The target is a phage tail assembly chaperone-like domain-containing protein from a Verrucomicrobiaceae bacterium.

Target sequence: MGQLMLKYVIYDTQTGIIYSWSDVEPSAESLVEDEAVIETPLTFVPGKYFKVDLKSKTVYEIVYAAPAEADWTLVRQMRTALLTQTDYVMTADYPIEPELLDRVKAYRTALRNITTTFKTPEEVVWPENPLRTEEMVAKQANSVIMPG

Starting minibinder sequence: SDERIEFYLHQILEISSSWSLFRELVLLLYRHFFSSEEDERKVLKVLEKYEGDHEMAMRVLFKVFREIRKNQ

The predicted pose of the binder on its target:
Amino acid sequence: MGQLMLKYVIYDTQTGIIYSWSDVEPSAESLVEDEAVIETPLTFVPGKYFKVDLKSKTVYEIVYAAPAEADWTLVRQMRTALLTQTDYVMTADYPIEPELLDRVKAYRTALRNITTTFKTPEEVVWPENPLRTEEMVAKQANSVIMPG
Amino acid sequence: SDERIEFYLHQILEISSSWSLFRELVLLLYRHFFSSEEDERKVLKVLEKYEGDHEMAMRVLFKVFREIRKNQ
Repeated sequence: MGQLMLKYVIYDTQTGIIYSWSDVEPSAESLVEDEAVIETPLTFVPGKYFKVDLKSKTVYEIVYAAPAEADWTLVRQMRTALLTQTDYVMTADYPIEPELLDRVKAYRTALRNITTTFKTPEEVVWPENPLRTEEMVAKQANSVIMPG
Repeated sequence: SDERIEFYLHQILEISSSWSLFRELVLLLYRHFFSSEEDERKVLKVLEKYEGDHEMAMRVLFKVFREIRKNQ
């Protein structure tokens, strides 16, 4: 008995893609066409990805393998969008607490170093944005939006 | 199957701190893999329909990107 708790996953019955993880059983009304729910002893882990084996109805870890070099263009575009979202904080006299400003600077530095820190696009782990609103954090804490 | 699109869709959901960022990143992803203006409009319609609902938008987007890839 090594398992402590079970999670509910909503998954696509055609592809096995996991759409969400929850401690609470989803209502039938929350499912759309070609979706189903199963229980699993596994849990969502940032940076890891999971799918459902449609034959066995079990959750398994998947490692995405793809040609890496062509996707650096996309990664750099995503980096630009992320940096731009924080440009306003860096203006002179922007009213922000010093500790939060330091975290924004560290976030931006991590973004600028993405292509040096990671050797391939699929290895990229994006730094956490310190400016996430309390509303977004609360929504993510109530349900795991990004399963894999 | 193109698991790269799945991988990036998962990342976009994780990193998007706002709806406007989510929308921008989804369109960047689309333009990276595809070029059809008609299919781009399908992606835009999903983003309009589910504005602010990242989870539902993403669930539908996985299906839409898969269908677009199947049709080329």

All structures are computed, and each change in binding reflects a model's prediction for that variant, not a measurement.

The first design puts asparagine in place of the binder's Glu3, serine in place of Leu13, leucine in place of Ile15 and tyrosine in place of Leu21. Glu3 rests on target Tyr64, Leu13 has no steady partner, Ile15 lies against target Leu82 and Trp126, and Leu21 sits among target Ala81, Leu82 and Gln85. The result is a poorer predicted binder than the starting sequence, which remains the baseline. Asn3 only grazes target Tyr64, and Tyr21 trades target Ala81 and Leu82 for Thr84. That lost hydrophobic packing may matter, though the mutations cannot be separated here.

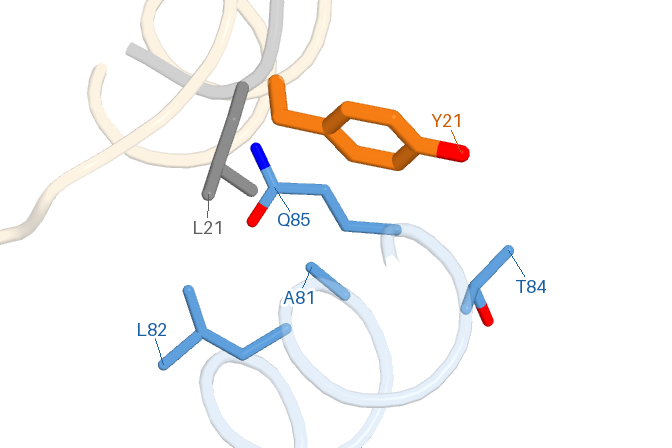
Tyrosine (orange) in place of binder Leu21 (gray), with target Ala81, Leu82, Thr84 and Gln85 (blue). These views use one predicted model apiece and draw its polar contacts as dashes; only those that persist from model to model count as bonds in the text.

The next design has isoleucine in place of Phe7, alanine in place of Ser16, glycine in place of Leu29 and alanine in place of Glu55. Only Phe7, in the first helix, has substantial contacts, with target Tyr49, Tyr64 and Glu122. Predicted binding is weaker. Ile7 keeps those partners, but binder Tyr8 loses its hydrogen bond to target Asp71. Glycine may also loosen the second helix, although no single cause is established.

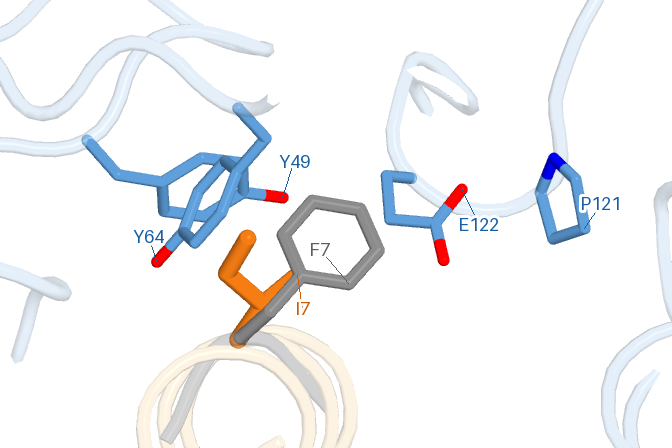
Isoleucine in place of binder Phe7, with target Tyr49, Tyr64, Pro121 and Glu122.

Asparagine in place of Ser18 alters a loop residue that just brushes target Gln85. The mutation is predicted to be neutral, and the baseline stands. Asn18 hydrogen-bonds to that glutamine, but such a bond may do little more than replace one to water.

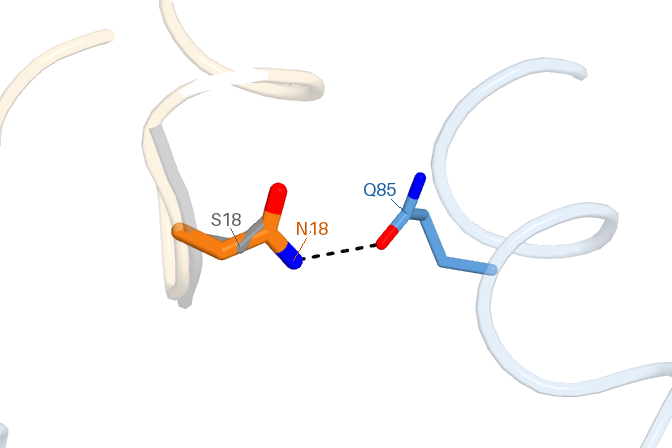
Asparagine in place of binder Ser18, beside target Gln85.

Leucine in place of Ile15 is now tested alone, where the first helix meets target Leu82 and Trp126. Predicted binding is about the same, and the mutation is not kept. Leu15 retains both partners, as suits a hydrophobic residue of equal size, and its backbone adds a hydrogen bond to target Arg132.

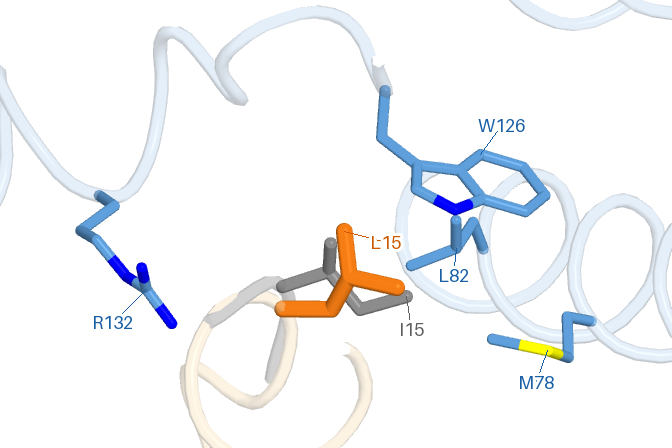
Leucine in place of binder Ile15, with target Met78, Leu82, Trp126 and Arg132.

Tryptophan in place of Leu21 changes the second helix where it lies on target Ala81, Leu82 and Gln85. The calculation disfavors it. Trp21 reaches target Thr84 and gives up Leu82, as tyrosine does at this position. Both rings seem too bulky to settle where leucine fits.

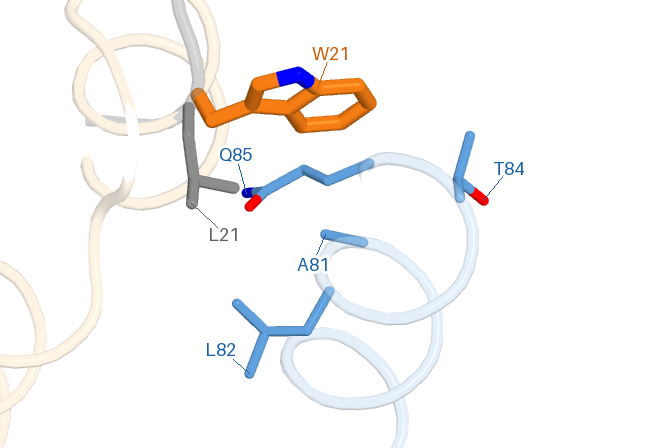
Tryptophan in place of binder Leu21, with target Ala81, Leu82, Thr84 and Gln85.

In the fourth helix, glutamine in place of Arg66 removes a charge from a residue resting on target Thr15. The model finds this design about as likely to bind as the baseline, which stays. Gln66 makes the same contact, so the charge appears unnecessary.

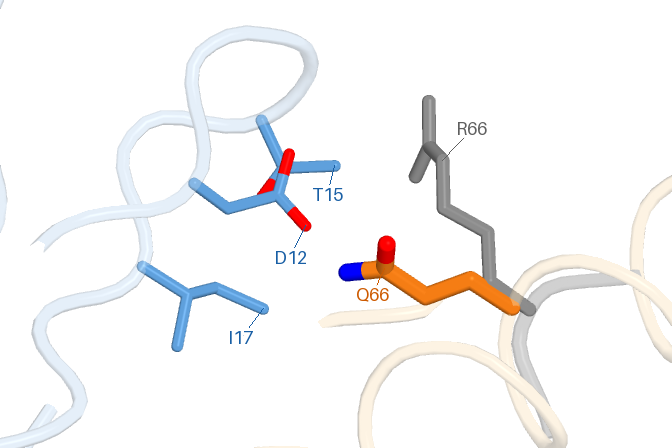
Glutamine in place of binder Arg66, with target Asp12, Thr15 and Ile17.

Glycine in place of His10 removes a first-helix side chain that leans on target Tyr49 and Tyr64. This is predicted to be neutral and is not adopted. Gly10 only skims target Pro147, while binder Lys63 picks up target Asp12 and Tyr19. Either those contacts compensate, or packing on the two tyrosines contributes little.

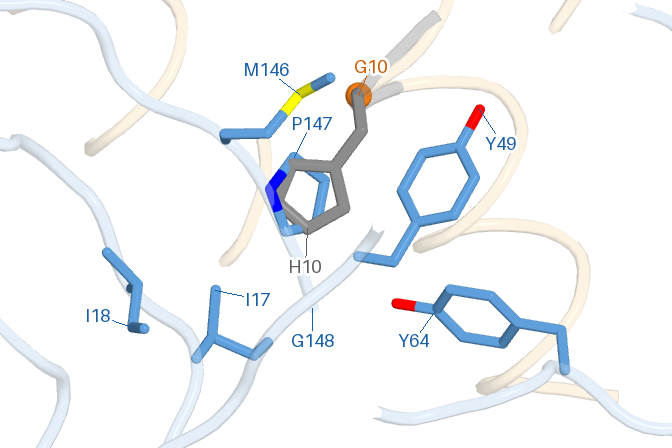
Glycine in place of binder His10, with target residues including Tyr49, Tyr64 and Pro147.

With lysine in place of Ser17, the mutation falls on a loop residue touching target Arg132. Predicted binding hardly changes, so the baseline holds. Lys17 finds no lasting partner, which suggests that the serine's contact is dispensable.

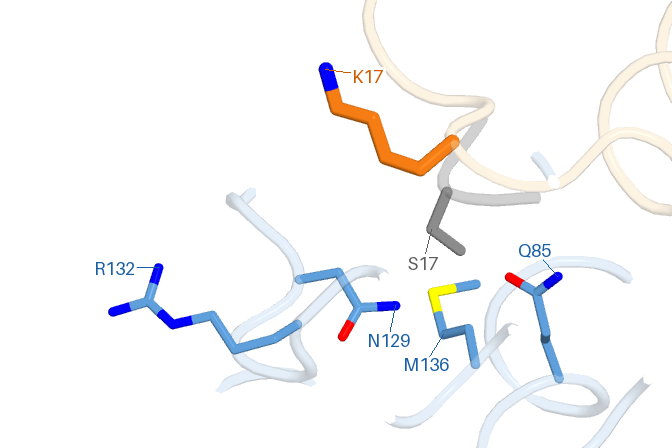
Lysine in place of binder Ser17, with target Gln85, Asn129, Arg132 and Met136.

Another design puts tyrosine in place of Gln11, a first-helix residue that hydrogen-bonds to target Trp126 and the backbone of target Val124. It is a much poorer predicted binder. Tyr11 keeps the backbone bond but lies against the tryptophan without hydrogen-bonding to it, and binder Ile15 loses target Leu82. The site probably needs a slim polar side chain, with the ring both removing a bond and disturbing nearby packing.

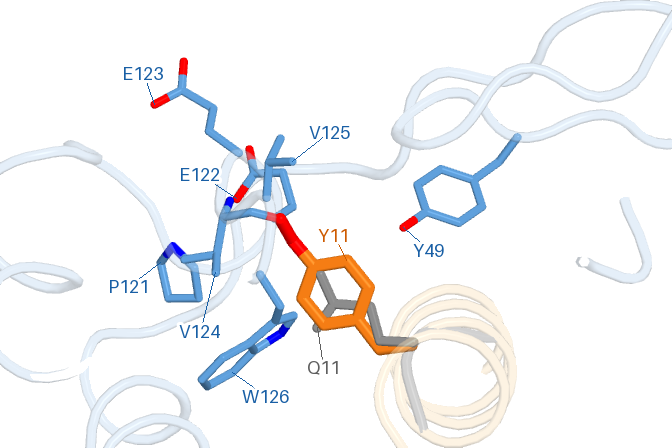
Tyrosine in place of binder Gln11, with target Tyr49 and the stretch from Pro121 to Trp126.

Tryptophan in place of Phe33 enlarges a second-helix residue that has only marginal contact with target Asp71. The mutation is predicted to be deleterious. Trp33 gains packing on target Leu74, but neighboring binder His32 loses its hydrogen bond to Asp71, apparently a poor exchange.

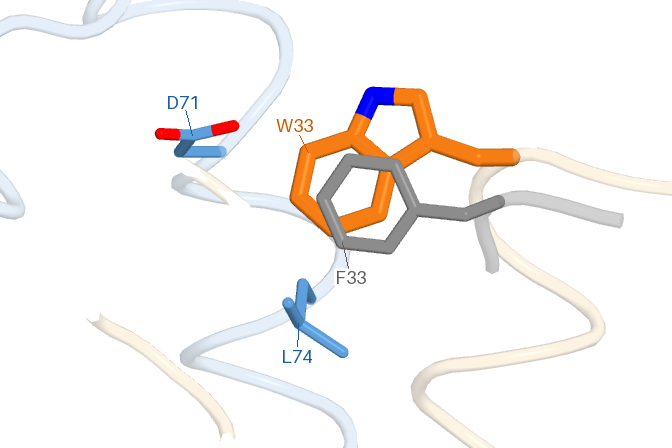
Tryptophan in place of binder Phe33, with target Asp71 and Leu74.

Tyrosine in place of Ile12 changes a first-helix residue that grazes target Met78. By the model, this design is less likely to bind. Tyr12 makes fuller contact with the methionine, yet binder Ile15 again parts from target Leu82. The larger side chain may prop the helix away from that hydrophobic patch.

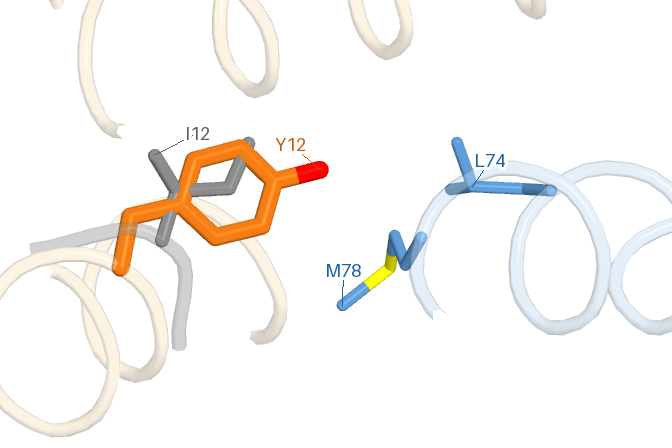
Tyrosine in place of binder Ile12, with target Leu74 and Met78.

The following design combines lysine in place of Phe7, methionine in place of Glu14, glutamate in place of Leu44 and leucine in place of Lys63. Phe7 lies on target Tyr49, Tyr64 and Glu122, Glu14 brushes target Pro46, Leu44 has no steady partner, and Lys63 forms a salt bridge with target Glu35. This is a better predicted binder, and it becomes the baseline with all four mutations. Lys7 only grazes target Glu122, the backbone of Met14 hydrogen-bonds to target Gln140, and Glu44 and Leu63 make no lasting contact. Binder Glu6 also loses its salt bridge to target Lys51, and Gln11 its bond to target Val124. With so much lost, the contacts do not readily explain the gain, and no one mutation can take the credit.

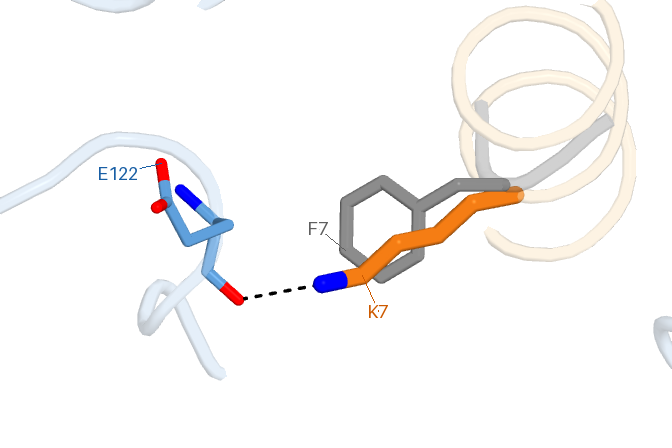
Lysine in place of binder Phe7, near target Glu122, with the old binder overlaid on the new pose.

On this baseline, isoleucine in place of Leu28 alters the second helix where it meets target Gln77. The change is predicted to be neutral and is not carried forward. The binder shifts, Ile28 keeps the contact, and binder Leu29 settles on target Leu74. Either branched side chain seems adequate.

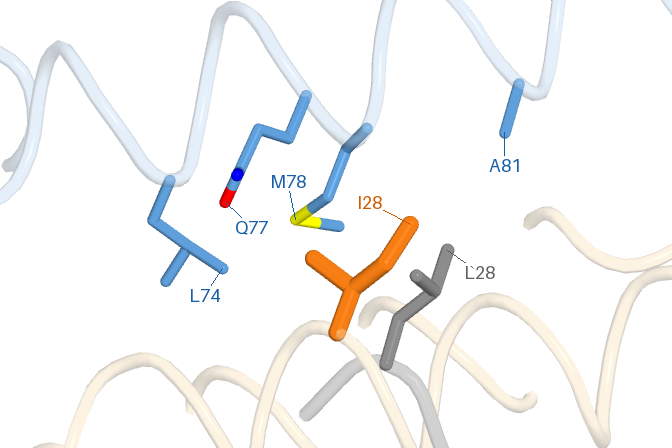
Isoleucine in place of binder Leu28, with target Leu74, Gln77, Met78 and Ala81.

Next come three reversions, phenylalanine in place of Lys7, glutamate in place of Met14 and lysine in place of Leu63, along with methionine in place of His54. In the baseline, Lys7 and His54 lightly touch target Glu122 and Met136 respectively, the Met14 backbone bonds to target Gln140, and Leu63 has no steady partner. The calculation disfavors the combination. Phe7 regains target Tyr49 and Tyr64, the Glu14 backbone bonds to target Arg132, Lys63 makes only glancing contacts, and Met54 has no stable ones. Restoring the aromatic packing does not appear to be enough, though the loss could come from the reversions or from Met54.

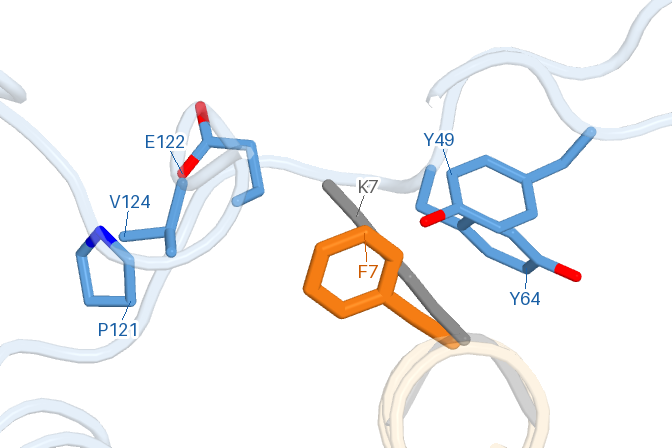
Phenylalanine in place of binder Lys7, with target residues including Tyr49, Tyr64 and Glu122, and the old binder overlaid on the new pose.

A further design has threonine in place of Ser1, glutamate in place of Lys7, glycine in place of Ser35 and glutamine in place of Glu55. Neither serine has a steady partner, Lys7 brushes target Glu122, and Glu55 in the fourth helix rests on target Ser143. Predicted binding is far weaker. The binder moves, with Glu7 now on target Tyr64 and Gln55 leaving Ser143 to graze target Tyr19. Repulsion between Glu7 and target Glu122 is a plausible contributor, but it is not tested alone.

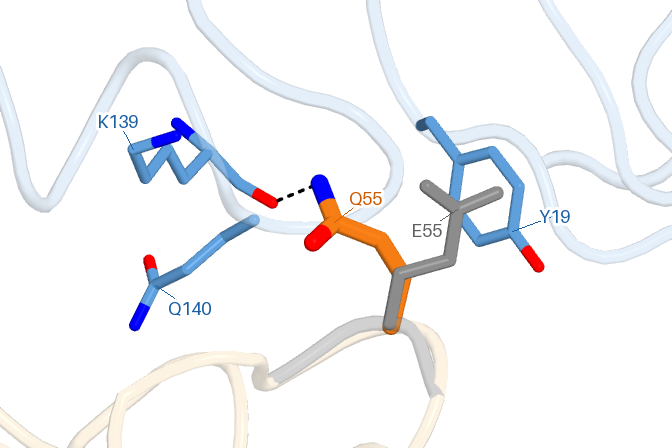
Glutamine in place of binder Glu55, with target Tyr19, Lys139 and Gln140, and the old binder overlaid on the new pose.

Methionine in place of Arg4 is then combined with histidine in place of Leu13, serine in place of Leu28 and histidine in place of Glu55. Arg4 forms a salt bridge with target Asp71, the Leu13 backbone bonds to target Gln140, and Leu28 and Glu55 rest on target Gln77 and Ser143 respectively. The set is predicted to be deleterious. In a shifted pose, Met4 lies on target Tyr64 and Glu122, and the other new residues make only faint contacts. Target Asp71 loses the salt bridge and its hydrogen bonds from binder Tyr8 and His32. The collapse of this polar cluster is a likely reason, though any of the mutations could contribute.

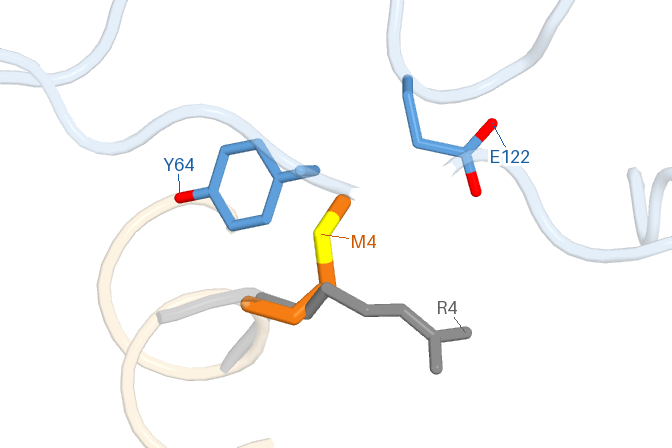
Methionine in place of binder Arg4, with target Tyr64 and Glu122, and the old binder overlaid on the new pose.

Leucine in place of Ile15 is tried on the current baseline, where the isoleucine still contacts target Leu82 and Trp126. This time predicted binding is stronger, and the mutation is kept. Leu15 holds both partners and adds a backbone hydrogen bond to target Asn129, while binder Ser17 meets target Leu131 and binder Glu24 meets target Ala81. Since the same mutation is neutral in the starting sequence, its benefit seems to depend on the other changes, perhaps through how they seat the end of the first helix.

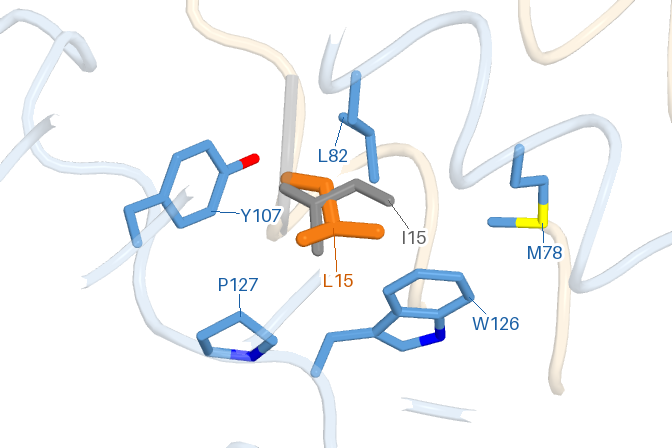
Leucine in place of binder Ile15, with target Met78, Leu82, Tyr107, Trp126 and Pro127, and the old binder overlaid on the new pose.

This last design is the best overall. It carries Lys7, Met14, Leu15, Glu44 and Leu63, is a better predicted binder than the start, and has a confidently modelled interface.

Final sequence: SDERIEKYLHQILMLSSSWSLFRELVLLLYRHFFSSEEDERKVEKVLEKYEGDHEMAMRVLFLVFREIRKNQ

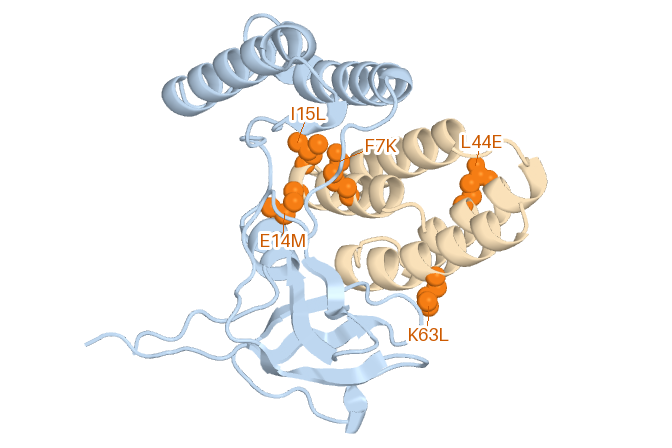
The final complex, with the target in pale blue, the binder in pale orange and side chains that differ from the start as orange spheres.

For this target, the predictions favor an interface carried mainly by the binder's first two helices. Target Asp71 is best met by a positive charge and hydrogen-bond donors, supplied by binder Arg4, Tyr8 and His32. Binder position 11 suits a slim polar residue, glutamine, that can hydrogen-bond to target Trp126. Medium aliphatic side chains, leucine at binder positions 15, 21, 25 and 28, cover target Gln77, Met78, Ala81, Leu82 and Trp126. The binder backbone at positions 13 to 15 adds hydrogen bonds to target Gln140, Arg132 and Asn129.

Binder positions 10, 17, 18 and 66 tolerate the changes tried, and packing on target Tyr49 and Tyr64 appears optional. The predictions argue against larger aromatic residues at binder positions 11, 12, 21 and 33 and, less certainly, against an acid at position 7. Above all, they disfavor new contacts that come at the expense of the hydrogen bonds to target Asp71 or the packing on target Leu82.